Designing a minibinder against a spider ubiquitin-like protease family protein

The target is a ubiquitin-like protease family profile domain-containing protein from Araneidae, or possibly one domain of it.

Target sequence: MIKEKGFRGVFTIDALPKQMRKFENGVINFDISTGPGTHWVCYYNDPKYEFVEYFDSFGEYEYEGIKFKEGDFPKNIVKYLKTSKKEIRYNSSFLQQPTSVKCGLFCMKYISERNKGKSPVEVLYSFTQEPSAYNENLVLNK

Starting minibinder, 82 residues: LKYNLDDNFDIVVVAAEEDESVFLILDKQGNLKAFVNAYVDDDDGEIKAEVFPQPGVSEDDKAKYGDGSIEAMKRLRELARQ

Folding the sequences together gives this model.
Amino acid sequence: MIKEKGFRGVFTIDALPKQMRKFENGVINFDISTGPGTHWVCYYNDPKYEFVEYFDSFGEYEYEGIKFKEGDFPKNIVKYLKTSKKEIRYNSSFLQQPTSVKCGLFCMKYISERNKGKSPVEVLYSFTQEPSAYNENLVLNK
Amino acid sequence: LKYNLDDNFDIVVVAAEEDESVFLILDKQGNLKAFVNAYVDDDDGEIKAEVFPQPGVSEDDKAKYGDGSIEAMKRLRELARQ
């Protein structure tokens, strides 16, 4: 049987569970209110760490004039992550070309590498710290 | 693990539990078309699918992704019994 360990599901921001489990990861779909619609982010709650991880392949990239503050938006995601009772850690690096439709693949690559035992830093720095053809190829399911 | 149940897309297993599975839908070039949650409905015991498509996916393709994922989950459940 094939599965990512601790994977809880795919959620919209208005349908997140009420309580984070001790070991859990998942993918969240949200609309950027002024954007083309669908964007995906992920989270990873590792019982070995004193923080819960939030990964967005766009990092703190400004999209169509909207900036995301440090864990301040979207509020429903922050609310859910805080049920872990841990500090939230997030990436600031812009990793994905904004015209590509691979944000979900970036999320799955992050989760998969974390489940292989790599630390958050090891996974984040396996990407170039700017959009690149290398990053786009790294996340393809092959 | 993936399933080639349609000429136009592949179904890739992300997670598989007894009553719940998550899939990626990829076109033949590897582009993500959707995530799918497939699950056993508590009310009737039937496998249902919730499809989260990318922008531009037709309603017809969305339906095909759901149907394919239901079949994929059935196959995963059969595999897990042995």
């Amino acid at each position: 049987m094939i599965k990512e360990k601790g994977f809880r599901g795919v959620f919209t921001i208005d349908a997140l569970p009420k309580q984070m489990r001790k070991f859990e990861n998942g993918v969240i779909n949200f609309d950027i209110s002024t954007g083309p619609g669908t964007h995906w982010v992920c989270y990873y709650n590792d019982p070995k760490y004193e923080f819960v991880e939030y990964f967005d392949s766009f990092g703190e990239y400004e999209y169509e004039g909207i900036k995301f503050k440090e864990g301040d938006f979207p509020k429903n995601i922050v609310k859910y992550l805080k049920t872990s009772k841990k500090e939230i850690r997030y990436n600031s690096s812009f990793l994905q070309q904004p015209t590509s439709v691979k944000c979900g693949l970036f999320c799955m690559k992050y989760i998969s590498e974390r489940n292989k035992g790599k630390s958050p830093v090891e996974v984040l720095y396996s990407f170039t710290q700017e959009p690149s053809a290398y990053n786009e190829n790294l996340v393809l399911n092959k | 693990l993936k399933y080639n149940l349609d000429d136009n897309f592949d179904i890739v297993v992300v997670a598989a539990e007894e009553d719940e599975s998550v899939f990626l839908i990829l076109d033949k070039q590897g582009n993500l078309k959707a995530f799918v949650n497939a699950y056993v409905d508590d009310d009737d015991g039937e496998i249902k699918a919730e499809v989260f498509p990318q922008p531009g996916v037709s309603e017809d393709d969305k339906a095909k992704y759901g149907d394919g994922s239901i079949e994929a989950m059935k196959r995963l459940r059969e595999l897990a019994r042995q």

Every structure here is modeled, and every verdict on binding is predicted from those models rather than measured.

1. We begin with Ala16Phe, in the binder's first strand. Predicted binding is essentially unchanged from the template, meaning the best design so far, here the starting sequence. Alanine only grazes the target's Lys3, and phenylalanine does no more. The large ring seems to find nothing to lie against, and we keep alanine.

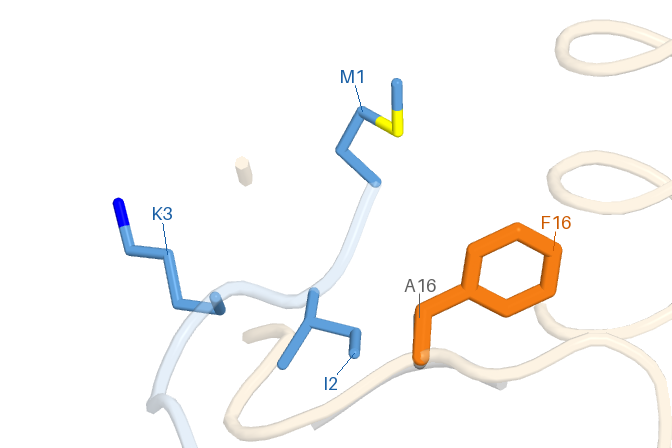
Ala16Phe beside target Met1, Ile2 and Lys3, with the old side chain gray, the new one orange and target residues blue. In every panel, a dashed line is a polar contact in that particular model; the description keeps to bonds found in a majority of the models.

2. Leu32Ile, in a binder loop, is expected to hurt. Leucine rests against Gly104 and Leu105 in a target helix, while the isoleucine variant cannot be placed reliably on the target. The two side chains are equal in size and similarly hydrophobic, so shape may matter: isoleucine branches closer to the backbone. The template stays.

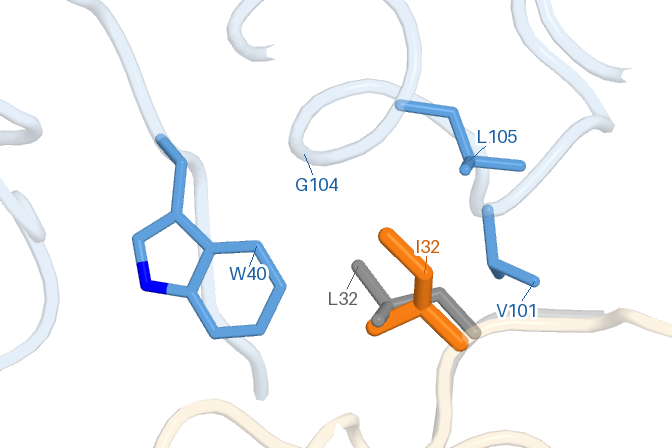
Leu32Ile with target Trp40, Val101, Gly104 and Leu105.

3. This round pairs Leu24Arg, in the second strand, with Leu32Val, and predicted binding is greatly reduced. In the template, Leu24 meets the target's Met108, on the helical surface that binder Leu32 also touches. The variant has no dependable bound structure. A charge beside this nonpolar patch could be costly, as could the shorter, beta-branched valine, but we cannot separate them. Neither is kept.

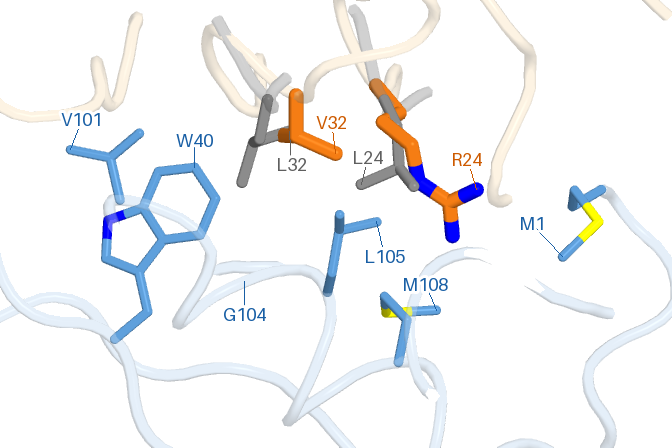
Leu24Arg and Leu32Val with target Trp40, Gly104, Leu105 and Met108.

4. With Leu32Tyr, predicted binding is reduced. Leucine's fit against target Gly104 and Leu105 gives way to an uncertain binding arrangement. Perhaps the long phenolic side chain needs more room than this site offers. We leave the template alone.

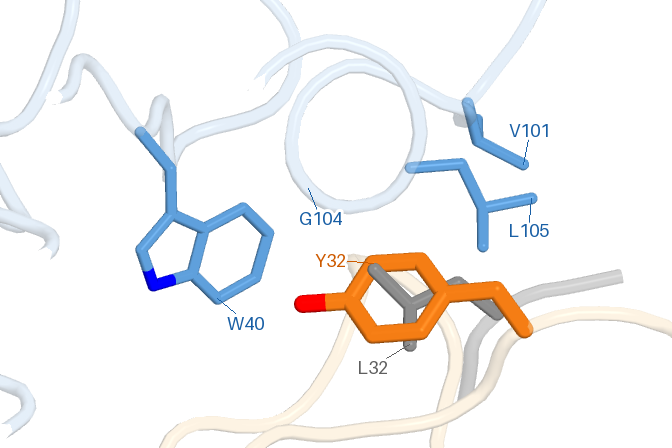
Leu32Tyr with target Trp40, Val101, Gly104 and Leu105.

5. Val22His, in the second strand, is expected to help. Valine lies against the target's Phe7. Histidine keeps that contact, reaches target Gly9 and forms a hydrogen bond to the backbone of target Arg8. A flat ring with polar nitrogens plausibly suits a loop offering both an aromatic side chain and accessible backbone. Elsewhere, binder Val14 gains packing with target Glu4, while binder Phe52 loses touch with target Thr12. His22 enters the template.

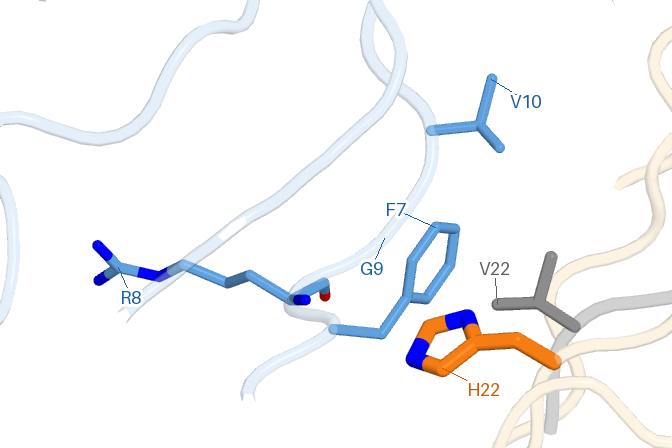
Val22His with target Phe7, Arg8, Gly9 and Val10.

6. Next come Glu20Ile, in the second strand, and Phe52Gln, in the fourth, which together leave predicted binding about unchanged. Glu20 only brushes target Arg8, and isoleucine finds no lasting partner. Phe52 lies against target Val10 and Trp40. Glutamine keeps the Val10 contact, gives up Trp40, and hydrogen bonds to target Asn29 and the Val10 backbone. Binder Leu32 and Gln54 now lean on Trp40, although Gln54 loses its hydrogen bond to it. The gains and losses may cancel, and neither mutation goes forward.

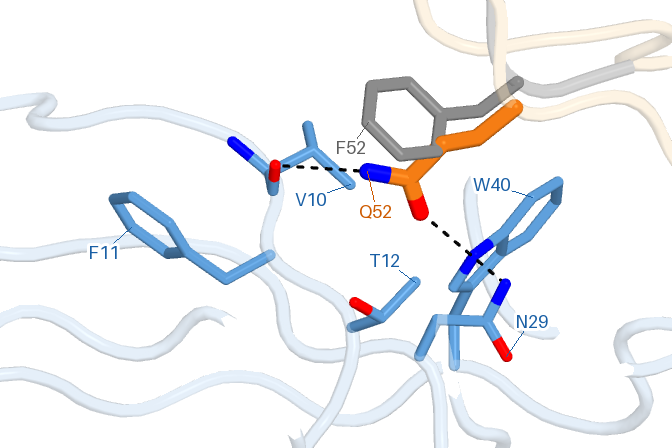
Phe52Gln with target Val10, Thr12, Asn29 and Trp40.

7. Leu32Tyr returns, now on the template carrying His22, and is expected to hurt badly. Where leucine sits against target Gly104 and Leu105, tyrosine again yields no trustworthy placement. Crowding remains a possible cause, though the contacts do not explain why the penalty is larger this time. Leucine stays.

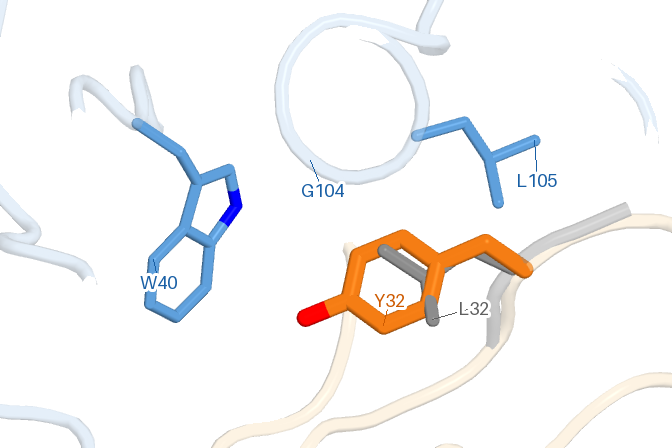
Leu32Tyr, laid onto the earlier design's pose, with target Trp40, Gly104 and Leu105.

8. Combining Ala16Lys with Asn37Tyr, in the third strand, sharply reduces predicted binding. Ala16 hardly reaches target Met1, whereas Asn37 hydrogen bonds to the backbone of target Val10. The variant's contacts cannot be read with confidence. Replacing a compact, bonded amide with a bulky ring is a plausible cause, but lysine may contribute too. We drop both.

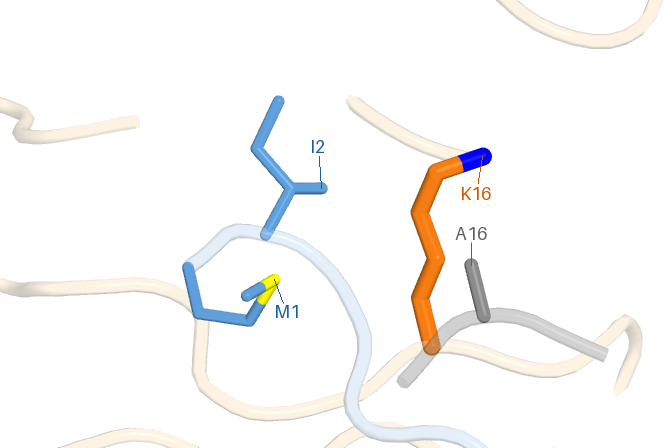
Ala16Lys with target Met1 and Ile2.

9. Phe52Glu arrives with the loop mutation Gln54Val, and the pair is expected to hurt severely. In the template, Phe52 covers target Val10 and Trp40, and Gln54 hydrogen bonds to that tryptophan and to the backbone of target Val101. No reliable complex emerges for the variant. Glutamate would bring charge to a hydrophobic surface, and valine's side chain cannot form hydrogen bonds, so either might be responsible. The template stands.

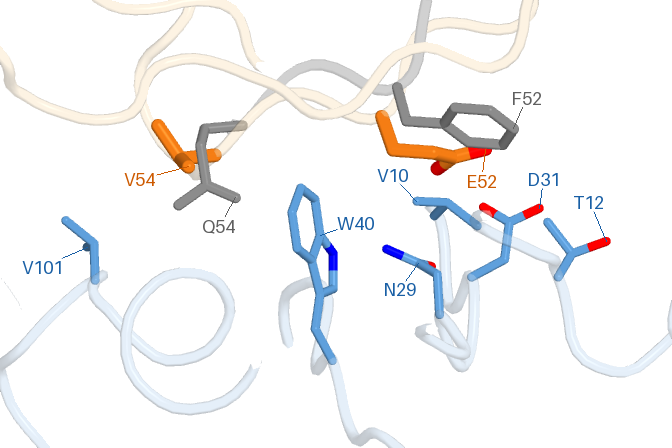
Phe52Glu and Gln54Val with target Val10, Thr12, Trp40 and Val101.

10. With Leu1Asp at the binder's N-terminus and Val14Ile in its first strand, predicted binding is improved. Residue 1 only skims target Met1 in either form. Ile14, like valine, makes a backbone-to-backbone hydrogen bond with target Glu4 and nestles against Glu4, Phe7 and Met108. Its extra carbon may fill that space better, but the partners are the same, so the contacts do not tell us which mutation matters. Both join the template.

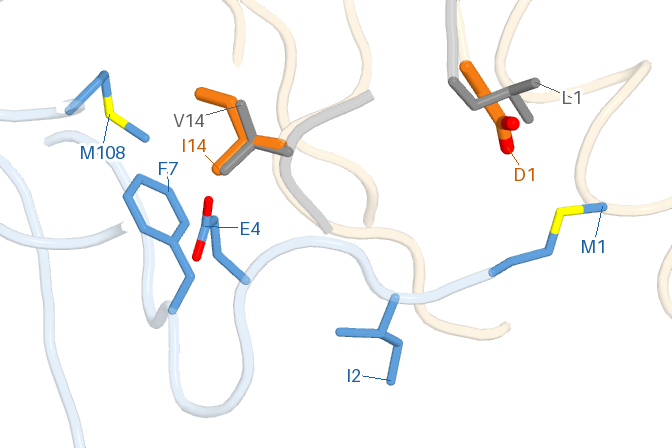
Leu1Asp and Val14Ile with target Met1, Glu4, Phe7 and Met108.

11. Leu32His improves predicted binding. Leucine contacts target Gly104 and Leu105, while histidine contacts Leu105 and Trp40. Binder Leu24 also shifts from target Met108 to Leu105, binder Asn37 adds packing against target Val10, and binder Pro55 loses contact with target Gly37. Histidine offers a ring smaller than tyrosine's, without the early branching of isoleucine or valine, which may let it fit between the helix and the tryptophan. We carry His32 forward.

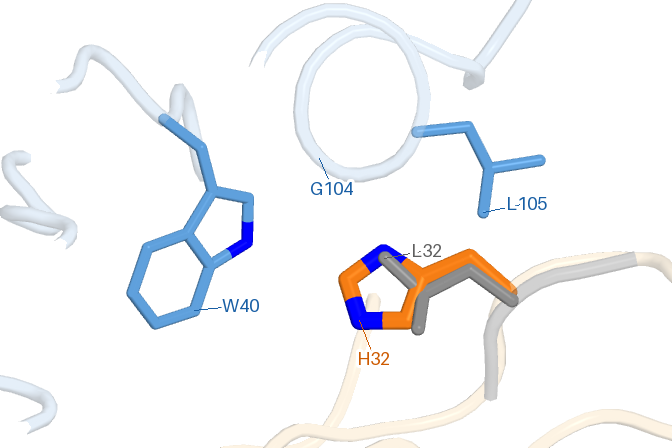
Leu32His with target Trp40, Gly104 and Leu105.

12. Phe35Thr, in the third strand, is expected to hurt greatly. Phenylalanine occupies a hydrophobic site formed by Val10, Val27 and Trp40 from the target's strands and Gly104 and Met108 from its helix. With threonine, the binder's position becomes uncertain. This small, partly polar side chain probably leaves much of the site empty, and it is not kept.

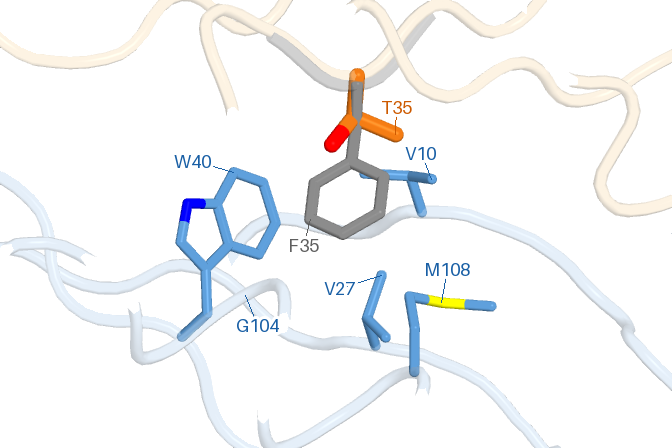
Phe35Thr, laid onto the earlier design's pose, with target Val10, Val27, Trp40, Gly104 and Met108.

13. For Phe35Asp, predicted binding is strongly reduced. The ring that spans the hydrophobic site is gone, and no convincing bound arrangement is found. Aspartate is short, and burying its carboxylate among nonpolar groups would likely be costly. The template retains phenylalanine.

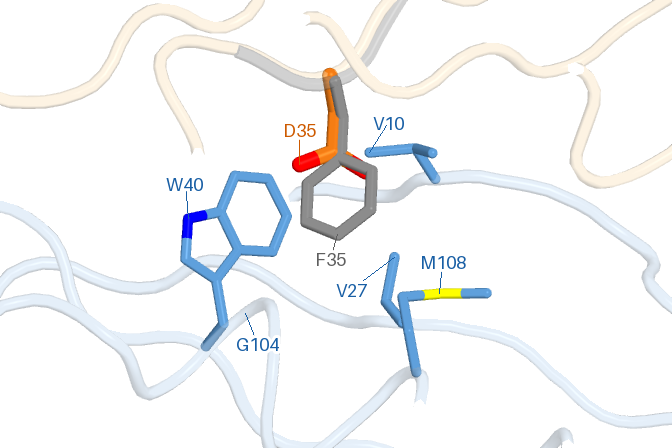
Phe35Asp, superimposed on the earlier design's pose, with target Val10, Val27, Trp40, Gly104 and Met108.

14. Leu26His, in the second strand, is expected to hurt a great deal. Leucine makes only glancing contact with target Leu105, histidine has no consistent target partner, and binder Pro55 regains contact with target Gly37. These small changes do not explain so large a loss. Leucine might support the binder's own structure, but that is conjecture. It stays in the template.

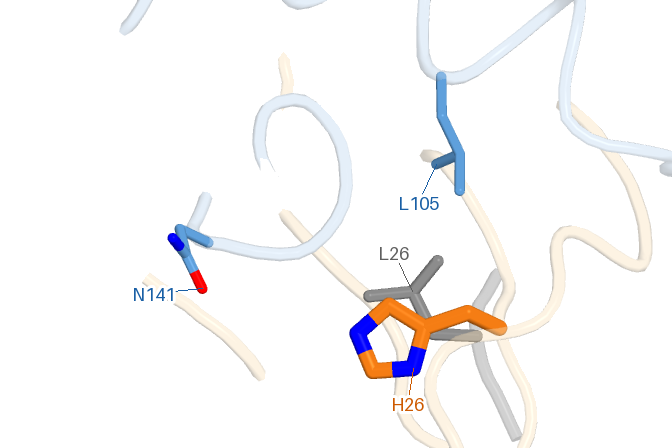
Leu26His with target Leu105 and Asn141.

15. Phe35Arg greatly reduces predicted binding. Phenylalanine's broad contact around target Val10, Val27 and Trp40 is replaced by a complex too uncertain to interpret. Arginine is large, but also flexible and charged. Taken with threonine and aspartate, it suggests that the site needs nonpolar bulk. We keep Phe35.

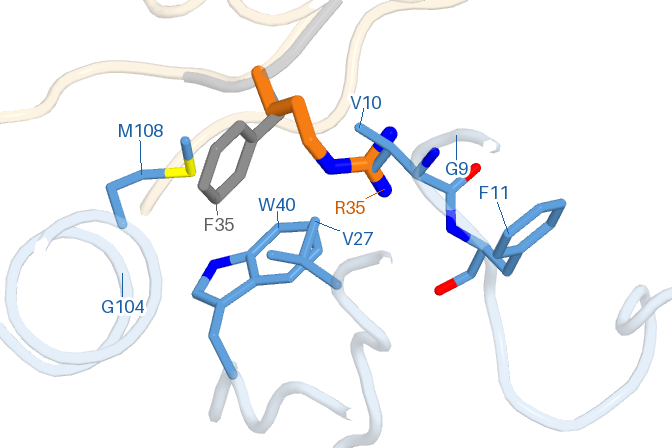
Phe35Arg, laid onto the earlier design's pose, with target Val10, Val27, Trp40, Gly104 and Met108.

16. This round joins Val13Ile, in the first strand, with Gln54Leu, and predicted binding is roughly unchanged. Valine lightly touches target Ile2 and Lys3, and isoleucine brushes only Lys3. Leu54 gives up glutamine's hydrogen bonds to target Trp40 and the Val101 backbone, keeping only faint contact with them, and binder His32 loses its contact with Trp40. Those bonds may be dispensable, unless Ile13 compensates in a way the contacts do not show. Neither mutation is adopted.

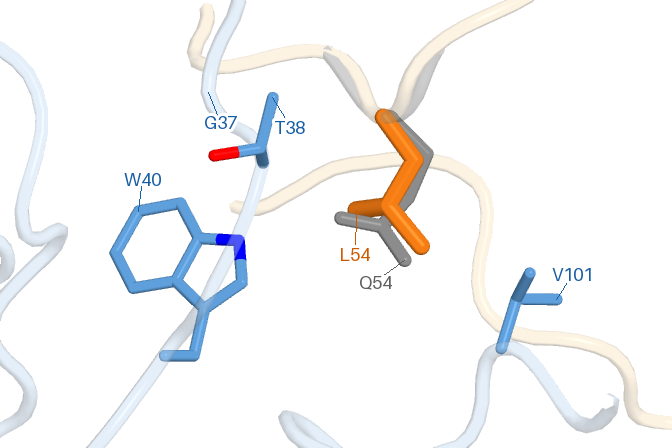
Gln54Leu with target Gly37, Thr38, Trp40 and Val101.

The best design overall is the template from round 11, carrying Leu1Asp, Val14Ile, Val22His and Leu32His. Its predicted binding is greatly improved over the start, and its interface is modeled with confidence.

Final sequence: DKYNLDDNFDIVVIAAEEDESHFLILDKQGNHKAFVNAYVDDDDGEIKAEVFPQPGVSEDDKAKYGDGSIEAMKRLRELARQ

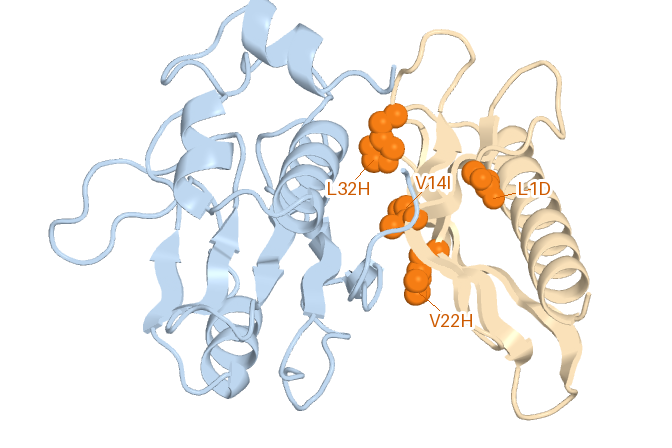
The whole final complex, with the target pale blue, the binder pale orange and the side chains that differ from the start as orange spheres.

So what does this target want from a binder? The predictions favor a large hydrophobic side chain at binder position 35, where phenylalanine contacts target Val10, Val27, Trp40, Gly104 and Met108. Around it, they favor compact polar rings: His22 along the target loop from Phe7 to Gly9, with a hydrogen bond to its backbone, and His32 against target Trp40 and Leu105.

The preferred design also has aliphatic side chains at Ile14, against target Phe7 and Met108, and at Leu24, against target Leu105. Its Asn37 amide bonds to the backbone of target Val10, and its Phe52 covers target Val10, Thr12 and Trp40. The evidence at these positions comes only from paired mutations, so it is less certain. Glutamine at 52 and leucine at 54 each appear tolerated in the pairs tried.

The predictions argue against small polar or charged residues at binder position 35, beta-branched residues or tyrosine at 32, and histidine in place of Leu26, however peripheral that leucine looks. Arginine at 24, tyrosine at 37, and glutamate at 52 with valine at 54 also call for caution, since each belongs to a pair expected to hurt badly.